User: How can a small helical protein grip a site made largely of strands and loops, where exposed backbone and nonpolar patches lie among charged side chains? The target is a peptidoglycan-binding protein from Streptomyces, and the binder has 66 residues.

Target: MTAVVMTGSAGSPAQASEAQGVVSGGGYYKNDWDDEGIVSTSSHSRSNVAAMWQAVLWADKSLKPDGEPMSLADIDCVFGAQTQYTTKRWQHRYAAAGLVADGIVGPKTLSYAARKLDEAGGNRYVYQGLTADFEPTGRSVMFVRSSSGVWSMYRGDDLRTLYYNAATFTACG

Starting binder: QKFFDSYLEVYEKLLEELKKIKGKVTFEEILEKLRKKLPNFSEENRAALARVLLKQVKEYKEKKFQ

Here is the predicted structure of the unmutated complex.
């Protein structure tokens, strides 16, 4: 038997974007991720959204269990135990602001990540990585938001829609 | 796999190079460097990266020369 342990109340409402199956939203880009769904070891664990989160962890040089920062190879589309641990470390950056370091990526975690997006023109938005001390890492991830509000991510030259229920990047295997 | 991640490595290395340039760095200078380093990327993608690189370099230089 596999049990999902969630911080907060059981049965949290599904987010509109999760019901649509894609990361989506219109309006101000730094607010677009505040209505997204859940990605964890037990929810959407093999998906393009899992890869998106792993790219955020990579850009921020978030530390793995062995003390090394995330590598490009760790962006493998599978939200496993390594990604869960690294997510807890990332979430601790915002503990004073009330973010729970539970290793579960939901709207609040994603809203803090979206603050690091910059507009780059041509419907492109670039995530600018920061260390735990909020120093630039020099790493970035490029996103595209379509005119209909659907988000995609470049992994190298591999542009894929950010699906909750499919892992379509070439690097996913 | 490394071939699919090339722009990520180029961005990081180019940012460090640009920080070392004395004086002002222009969008056109960055874009030309990207054309050489990422010739298979679209011009629209190169322009997006150039805008972000320019912003980061300007912010770095402003803090350094306060």

Advisor: It has to cover the nonpolar patches while giving partners to the polar groups it buries. Every structure and binding outcome here is computed rather than measured. At the start, the binder's helix 1 lies along the target's Trp58, Leu72 and the stretch from Gly138 to Met142, while helix 3 meets the strands around Ala120, Arg124 and Val126. Each step is compared with the best design so far, the template.

User: What happens with binder Leu8 to Ile?

Advisor: It comes out far behind in the prediction. Leu8, in helix 1, rests against the target's Trp58 and Leu72, whereas the Ile variant cannot be placed reliably. Ile is just as nonpolar but branches next to the backbone, which may suit both the helix and this patch less well.

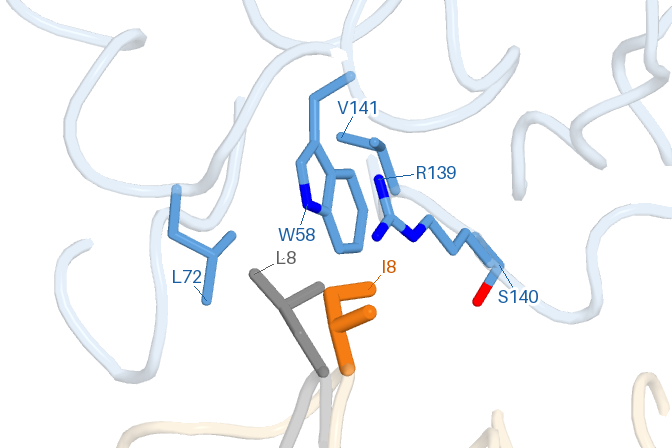
Leu8 to Ile, overlaid on the template near the target's Trp58 and Leu72, with the old side chain gray, the new one orange and target residues blue. The close-ups each come from a single predicted structure, whose polar contacts are dashed; the description keeps to bonds found in a majority of the models.

User: And Glu59 to Lys, in helix 3?

Advisor: This is a far better predicted binder and becomes the template. Neither side chain keeps a steady hold on the target. Elsewhere, Tyr7 gains a hydrogen bond to the backbone of target Tyr154, Leu8 reaches target Val141, and Glu12 settles against target Arg139. The charge reversal may act indirectly, but the contacts do not show how.

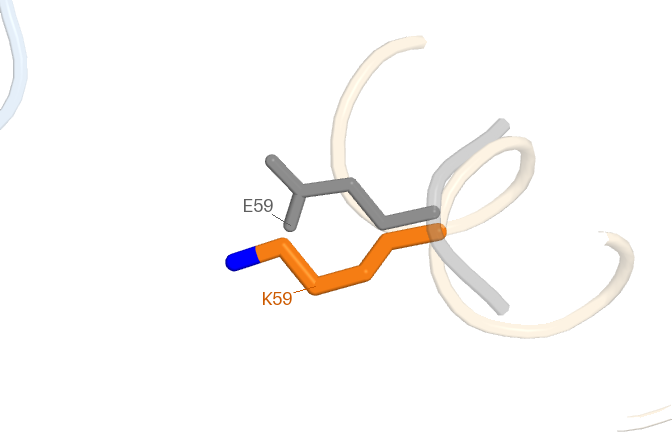
Glu59 to Lys, with no target residue close enough to draw.

User: What about Glu12 to Leu, in helix 1?

Advisor: The variant falls far behind in the prediction. Glu12 forms salt bridges with the target's Lys61 and Arg139 and lies against Gly138. With Leu, no dependable binding arrangement emerges, plausibly because those positive loop residues lose their acidic partner.

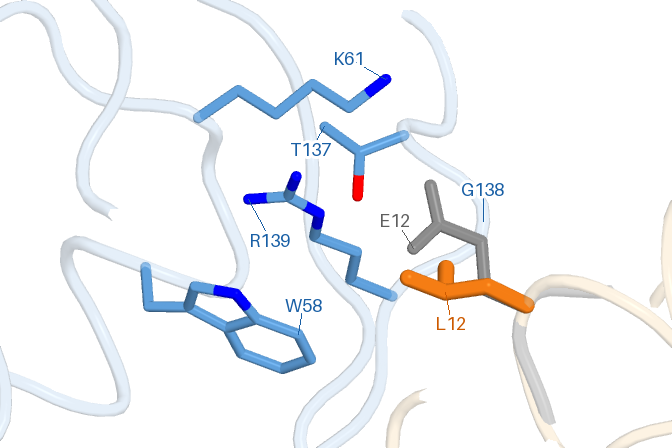
Glu12 to Leu, overlaid on the template near the target's Lys61, Gly138 and Arg139.

User: How does Leu8 to Ile fare with Lys59 in place?

Advisor: It is again a far poorer predicted binder. Leu8 now touches the target's Val141 as well as Trp58 and Leu72, and Ile still leaves the binder's position uncertain. Seeing this in both backgrounds suggests that side-chain shape matters here.

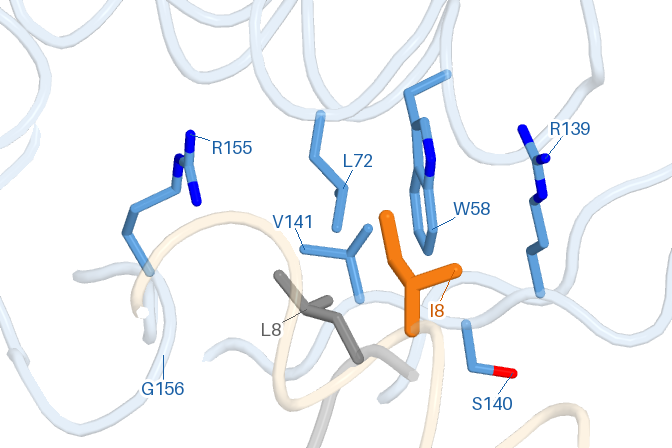
Leu8 to Ile, overlaid on the template near the target's Trp58, Leu72 and Val141.

User: What does Leu15 to Ala do?

Advisor: It comes out about level in the prediction, so the template stays. Leu15, further along helix 1, leans on target Gly138, which Ala only grazes. Binder Gln56 also loses touch with target Gln128. Leucine's bulk seems to add little at this edge.

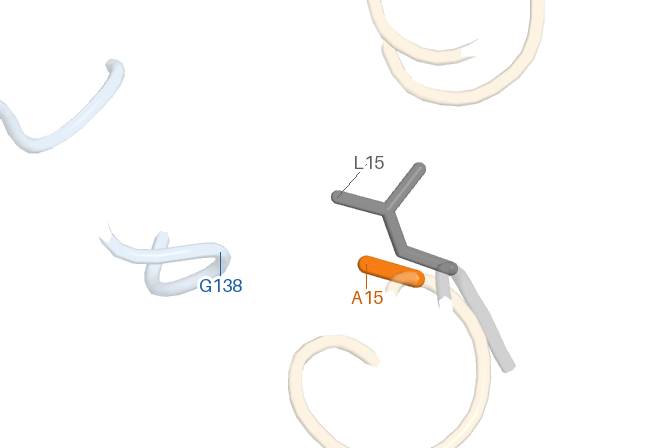
Leu15 to Ala beside the target's Gly138.

User: And Asp5 to Tyr, in the loop before helix 1?

Advisor: Predicted binding is about the same, and Asp stays. In this template Asp5 has no lasting target contact, while Tyr meets Leu72 and hydrogen-bonds to the backbone of Ile75. However, binder Tyr7 loses its backbone bond to target Tyr154 and its contact with Gly156, and binder Tyr11 loses its hydrogen bond to target Gln128. The gains and losses may cancel.

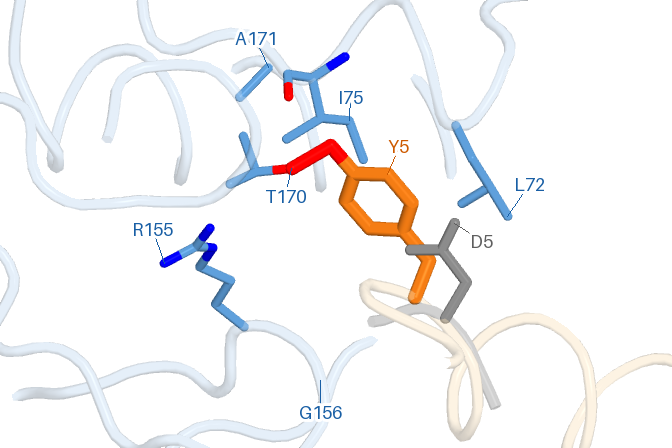
Asp5 to Tyr near the target's Leu72 and Ile75.

User: What about Ala48 to Arg, in helix 3?

Advisor: That swap lands far behind in the prediction. Ala48 fits against the target's Ala120 and Arg124, and with Arg the model finds no convincing complex. A long, positive side chain probably crowds this spot and may repel Arg124.

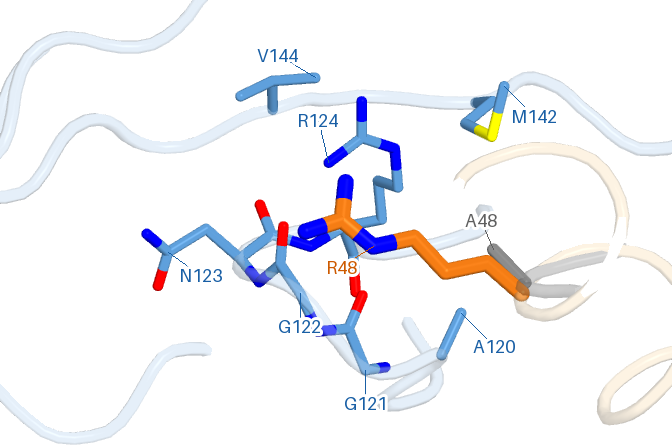
Ala48 to Arg, overlaid on the template near the target's Ala120 and Arg124.

User: And its neighbour, Leu49 to Asn?

Advisor: The result is a far poorer predicted binder. Leu49 sits against target Met142, a pairing of nonpolar side chains, and the Asn variant has no well-defined placement. A shorter, polar amide is likely a poor cover for methionine.

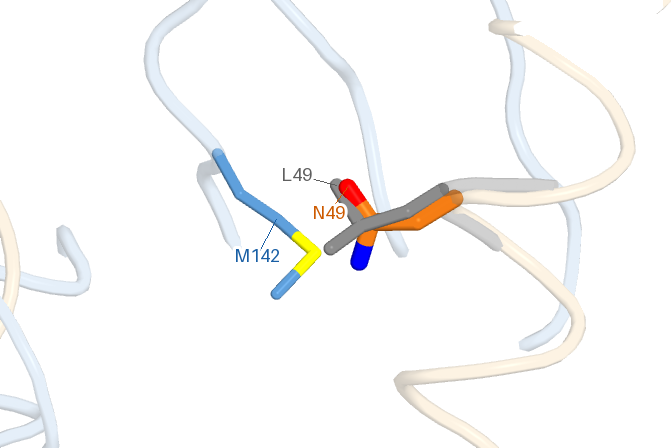
Leu49 to Asn, overlaid on the template beside the target's Met142.

User: How does Tyr7 to Met turn out?

Advisor: It trails far behind in the prediction. Tyr7, in helix 1, hydrogen-bonds to the backbone of the target's Met142 and Tyr154 and nestles against both residues and Gly156. With Met, the binder docks differently and residue 7 touches target Leu130 instead. The ring and hydroxyl may be what fix the original orientation.

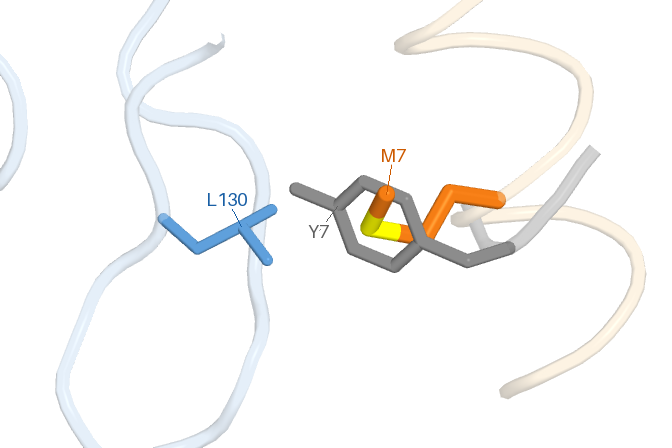
Tyr7 to Met near the target's Leu130, with the old binder overlaid on the variant's pose.

User: What about Tyr7 to Leu?

Advisor: This too is a far poorer predicted binder, with no trustworthy placement. Like Met, Leu offers nonpolar surface but no hydroxyl for the target backbone at Met142 and Tyr154. Both swaps also remove the ring, so its role cannot be separated from the hydroxyl's.

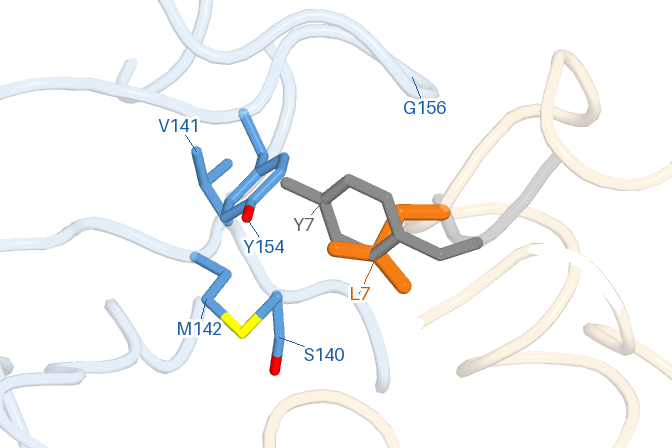
Tyr7 to Leu, overlaid on the template near the target's Met142, Tyr154 and Gly156.

User: And Phe3 to Leu, in the opening loop?

Advisor: The prediction puts it far behind. Phe3 has no persistent target contact, yet the Leu variant cannot be docked with confidence. The interface contacts do not explain this, though Phe3 might support the binder's own fold.

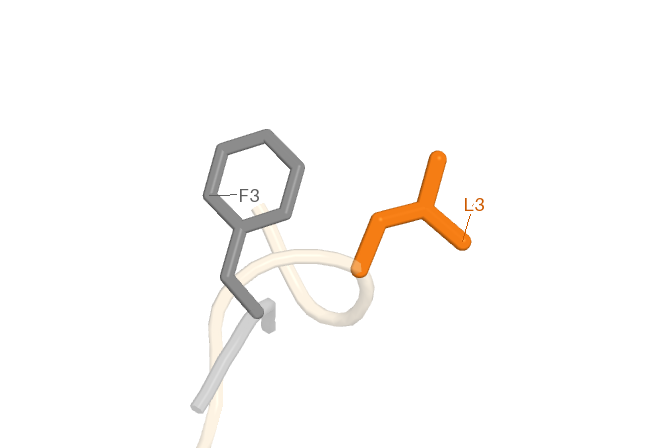
Phe3 to Leu, overlaid on the template, with no target residue close enough to draw.

User: What happens with Gln56 to Asp?

Advisor: It makes a far poorer predicted binder. Gln56, in helix 3, lies against target Gln128, and with Asp the binding arrangement becomes uncertain. That contact disappeared at little cost when Leu15 became Ala, so the trouble may instead be Asp's charge or its weak tendency to form helices.

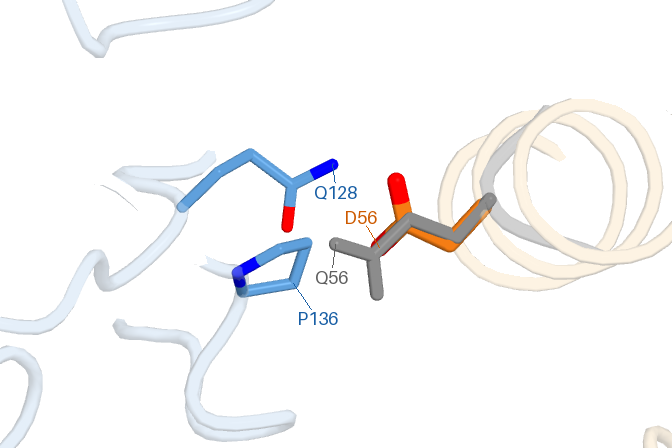
Gln56 to Asp, overlaid on the template near the target's Gln128 and Pro136.

User: What about Asn45 to Phe, in helix 3?

Advisor: It comes out far behind in the prediction. Asn45 hydrogen-bonds to the target's Arg124 and Tyr154 while tucking against Met142 and Tyr154. The Phe variant finds no clear seat, presumably because its ring needs more room and cannot supply those bonds.

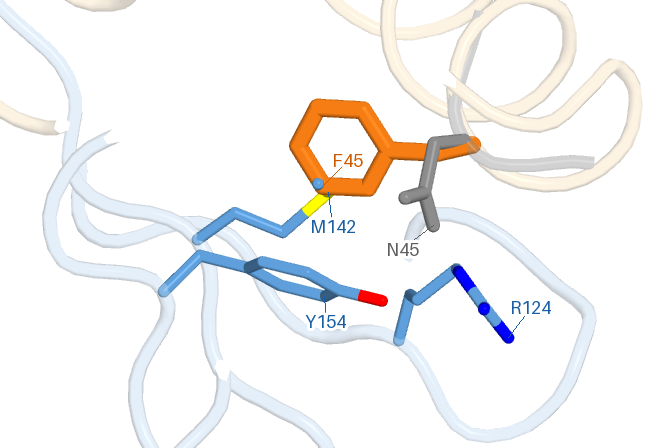
Asn45 to Phe, overlaid on the template near the target's Arg124, Met142 and Tyr154.

User: And Leu8 to Ala?

Advisor: Ala gives a far poorer predicted binder. It still touches the target's Trp58 but no longer reaches Leu72 or Val141. Binder Glu9 also loses target Leu72, and Glu12 loses its contact and salt bridge with target Arg139. A short side chain seems to loosen this stretch of helix 1.

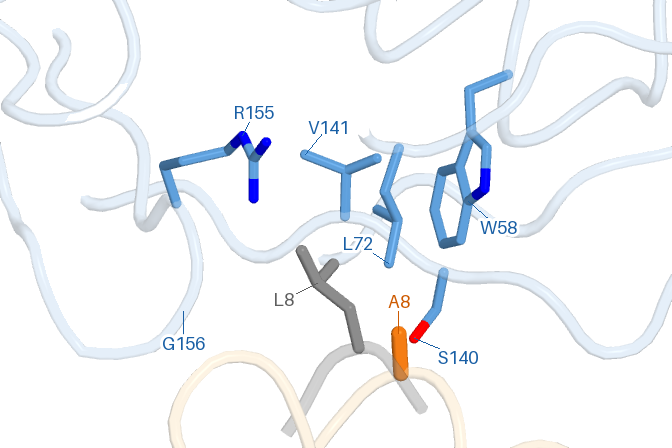
Leu8 to Ala near the target's Trp58, Leu72 and Val141.

User: How does Glu12 to Tyr do?

Advisor: It drops far behind in the prediction, and its placement is unresolved. Tyr can form hydrogen bonds but cannot replace the salt bridges to the target's Lys61 and Arg139. Together with the Leu result, this suggests that the negative charge matters.

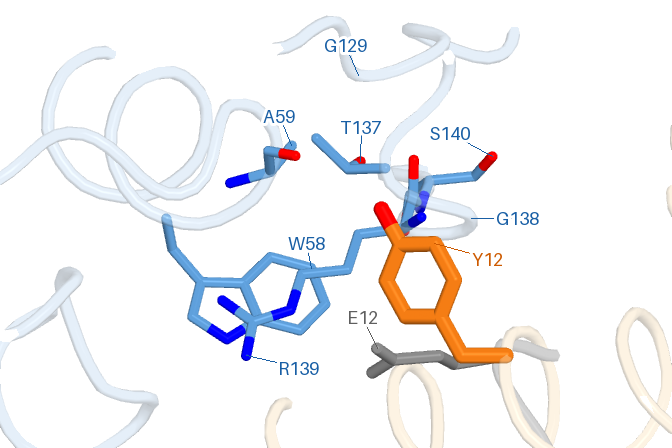
Glu12 to Tyr, overlaid on the template near the target's Trp58, Gly138 and Arg139.

User: What about Leu8 to Glu?

Advisor: It comes out ahead in the prediction and becomes the template. Glu gives up the target's Val141 but still lies against Trp58 and Leu72, adding a salt bridge to Arg155 and a hydrogen bond to the backbone of Gly156. Binder Glu12 loses its bridge to target Lys61 and its contact with Gly138. Glu's carbon stem apparently does much of leucine's job while its tip finds polar partners. Unlike Ala it has reach, and unlike Ile it does not branch next to the backbone.

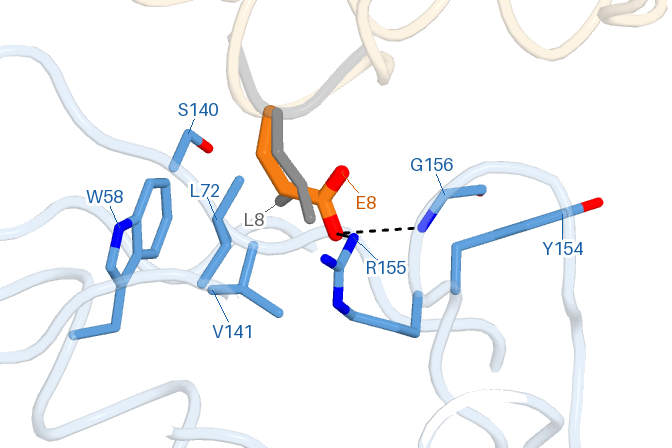
Leu8 to Glu near the target's Trp58, Leu72, Arg155 and Gly156.

User: And Tyr11 to Gln, in helix 1?

Advisor: It is a poorer predicted binder. Tyr11 covers the target's Gly138 and Ser140, whereas Gln touches Arg139 and Ser140 and hydrogen-bonds to the latter's backbone and side chain. Binder Glu12 regains Lys61 and Gly138, with a backbone hydrogen bond to that glycine. In helix 3, though, Val52 loses target Ala120 and Gln56 loses target Gln128. The new polar bonds seem not to repay the loss of the ring and those contacts.

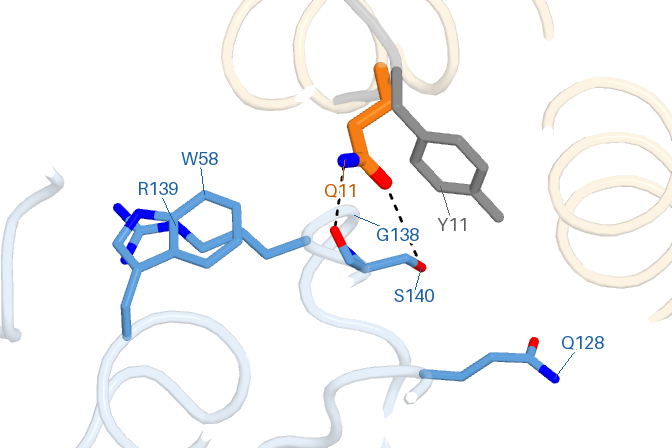
Tyr11 to Gln near the target's Gly138, Arg139 and Ser140.

User: What does Asn45 to Arg do?

Advisor: It falls far behind in the prediction. The model no longer settles on a complex, so Asn's bonds to the target's Arg124 and Tyr154 have no evident replacement. Arg can donate hydrogen bonds, but like Phe it is probably too large, and it brings positive charge near Arg124.

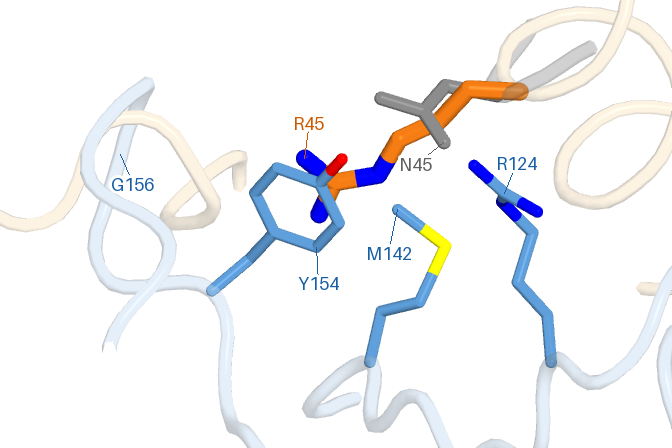
Asn45 to Arg, overlaid on the template near the target's Arg124, Met142 and Tyr154.

User: And Leu49 to Glu?

Advisor: This is a far poorer predicted binder, with no reliable position on the target. As with Asn, a polar group replaces the leucine that covers target Met142. Glu at position 8 has an arginine to pair with, but here it may be buried without a partner.

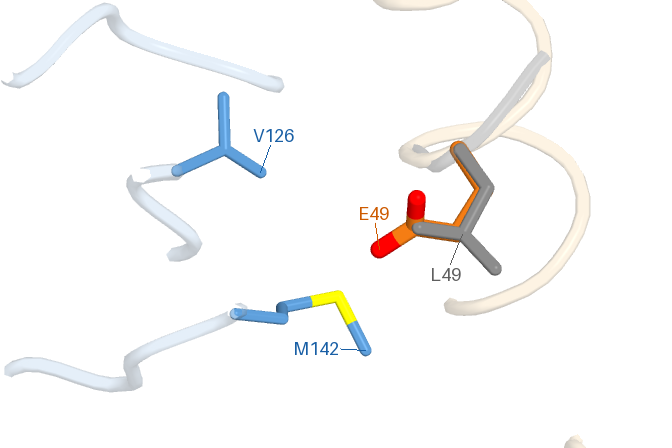
Leu49 to Glu, overlaid on the template near the target's Val126 and Met142.

User: Which design is best overall?

Advisor: The one carrying Glu59 to Lys and Leu8 to Glu. It is a far better predicted binder than the start, and its interface is modelled with confidence.

Final binder: QKFFDSYEEVYEKLLEELKKIKGKVTFEEILEKLRKKLPNFSEENRAALARVLLKQVKKYKEKKFQ

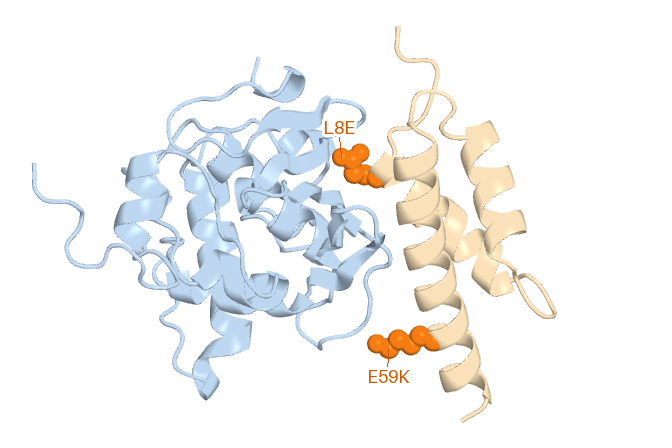
The whole final complex, with the target pale blue, the binder pale orange and the side chains that differ from the start as orange spheres.

User: What does this target want from a binder?

Advisor: On helix 1, the predictions favor Tyr7 against the target's Met142 and Tyr154, Tyr11 over Gly138 and Ser140, and an acidic Glu12 facing Arg139. At position 8 they favor Glu, which lies along Trp58 and Leu72 and reaches Arg155.

On helix 3, they favor a compact, polar Asn45 for the target's Arg124 and Tyr154, a small Ala48 against Ala120, and a nonpolar Leu49 on Met142. Gln is preferred to Asp at 56, and Lys to Glu at 59. Binder Glu44, Lys55 and Lys63 form salt bridges with target Arg124, Asp118 and Glu135, though no swap tests them.

The predictions disfavor Ile or Ala at 8, bulk at 45 or 48, polar groups at 49, an uncharged residue at 12, and loss of the rings at 3, 7 or 11. Positions 5 and 15 appear more forgiving.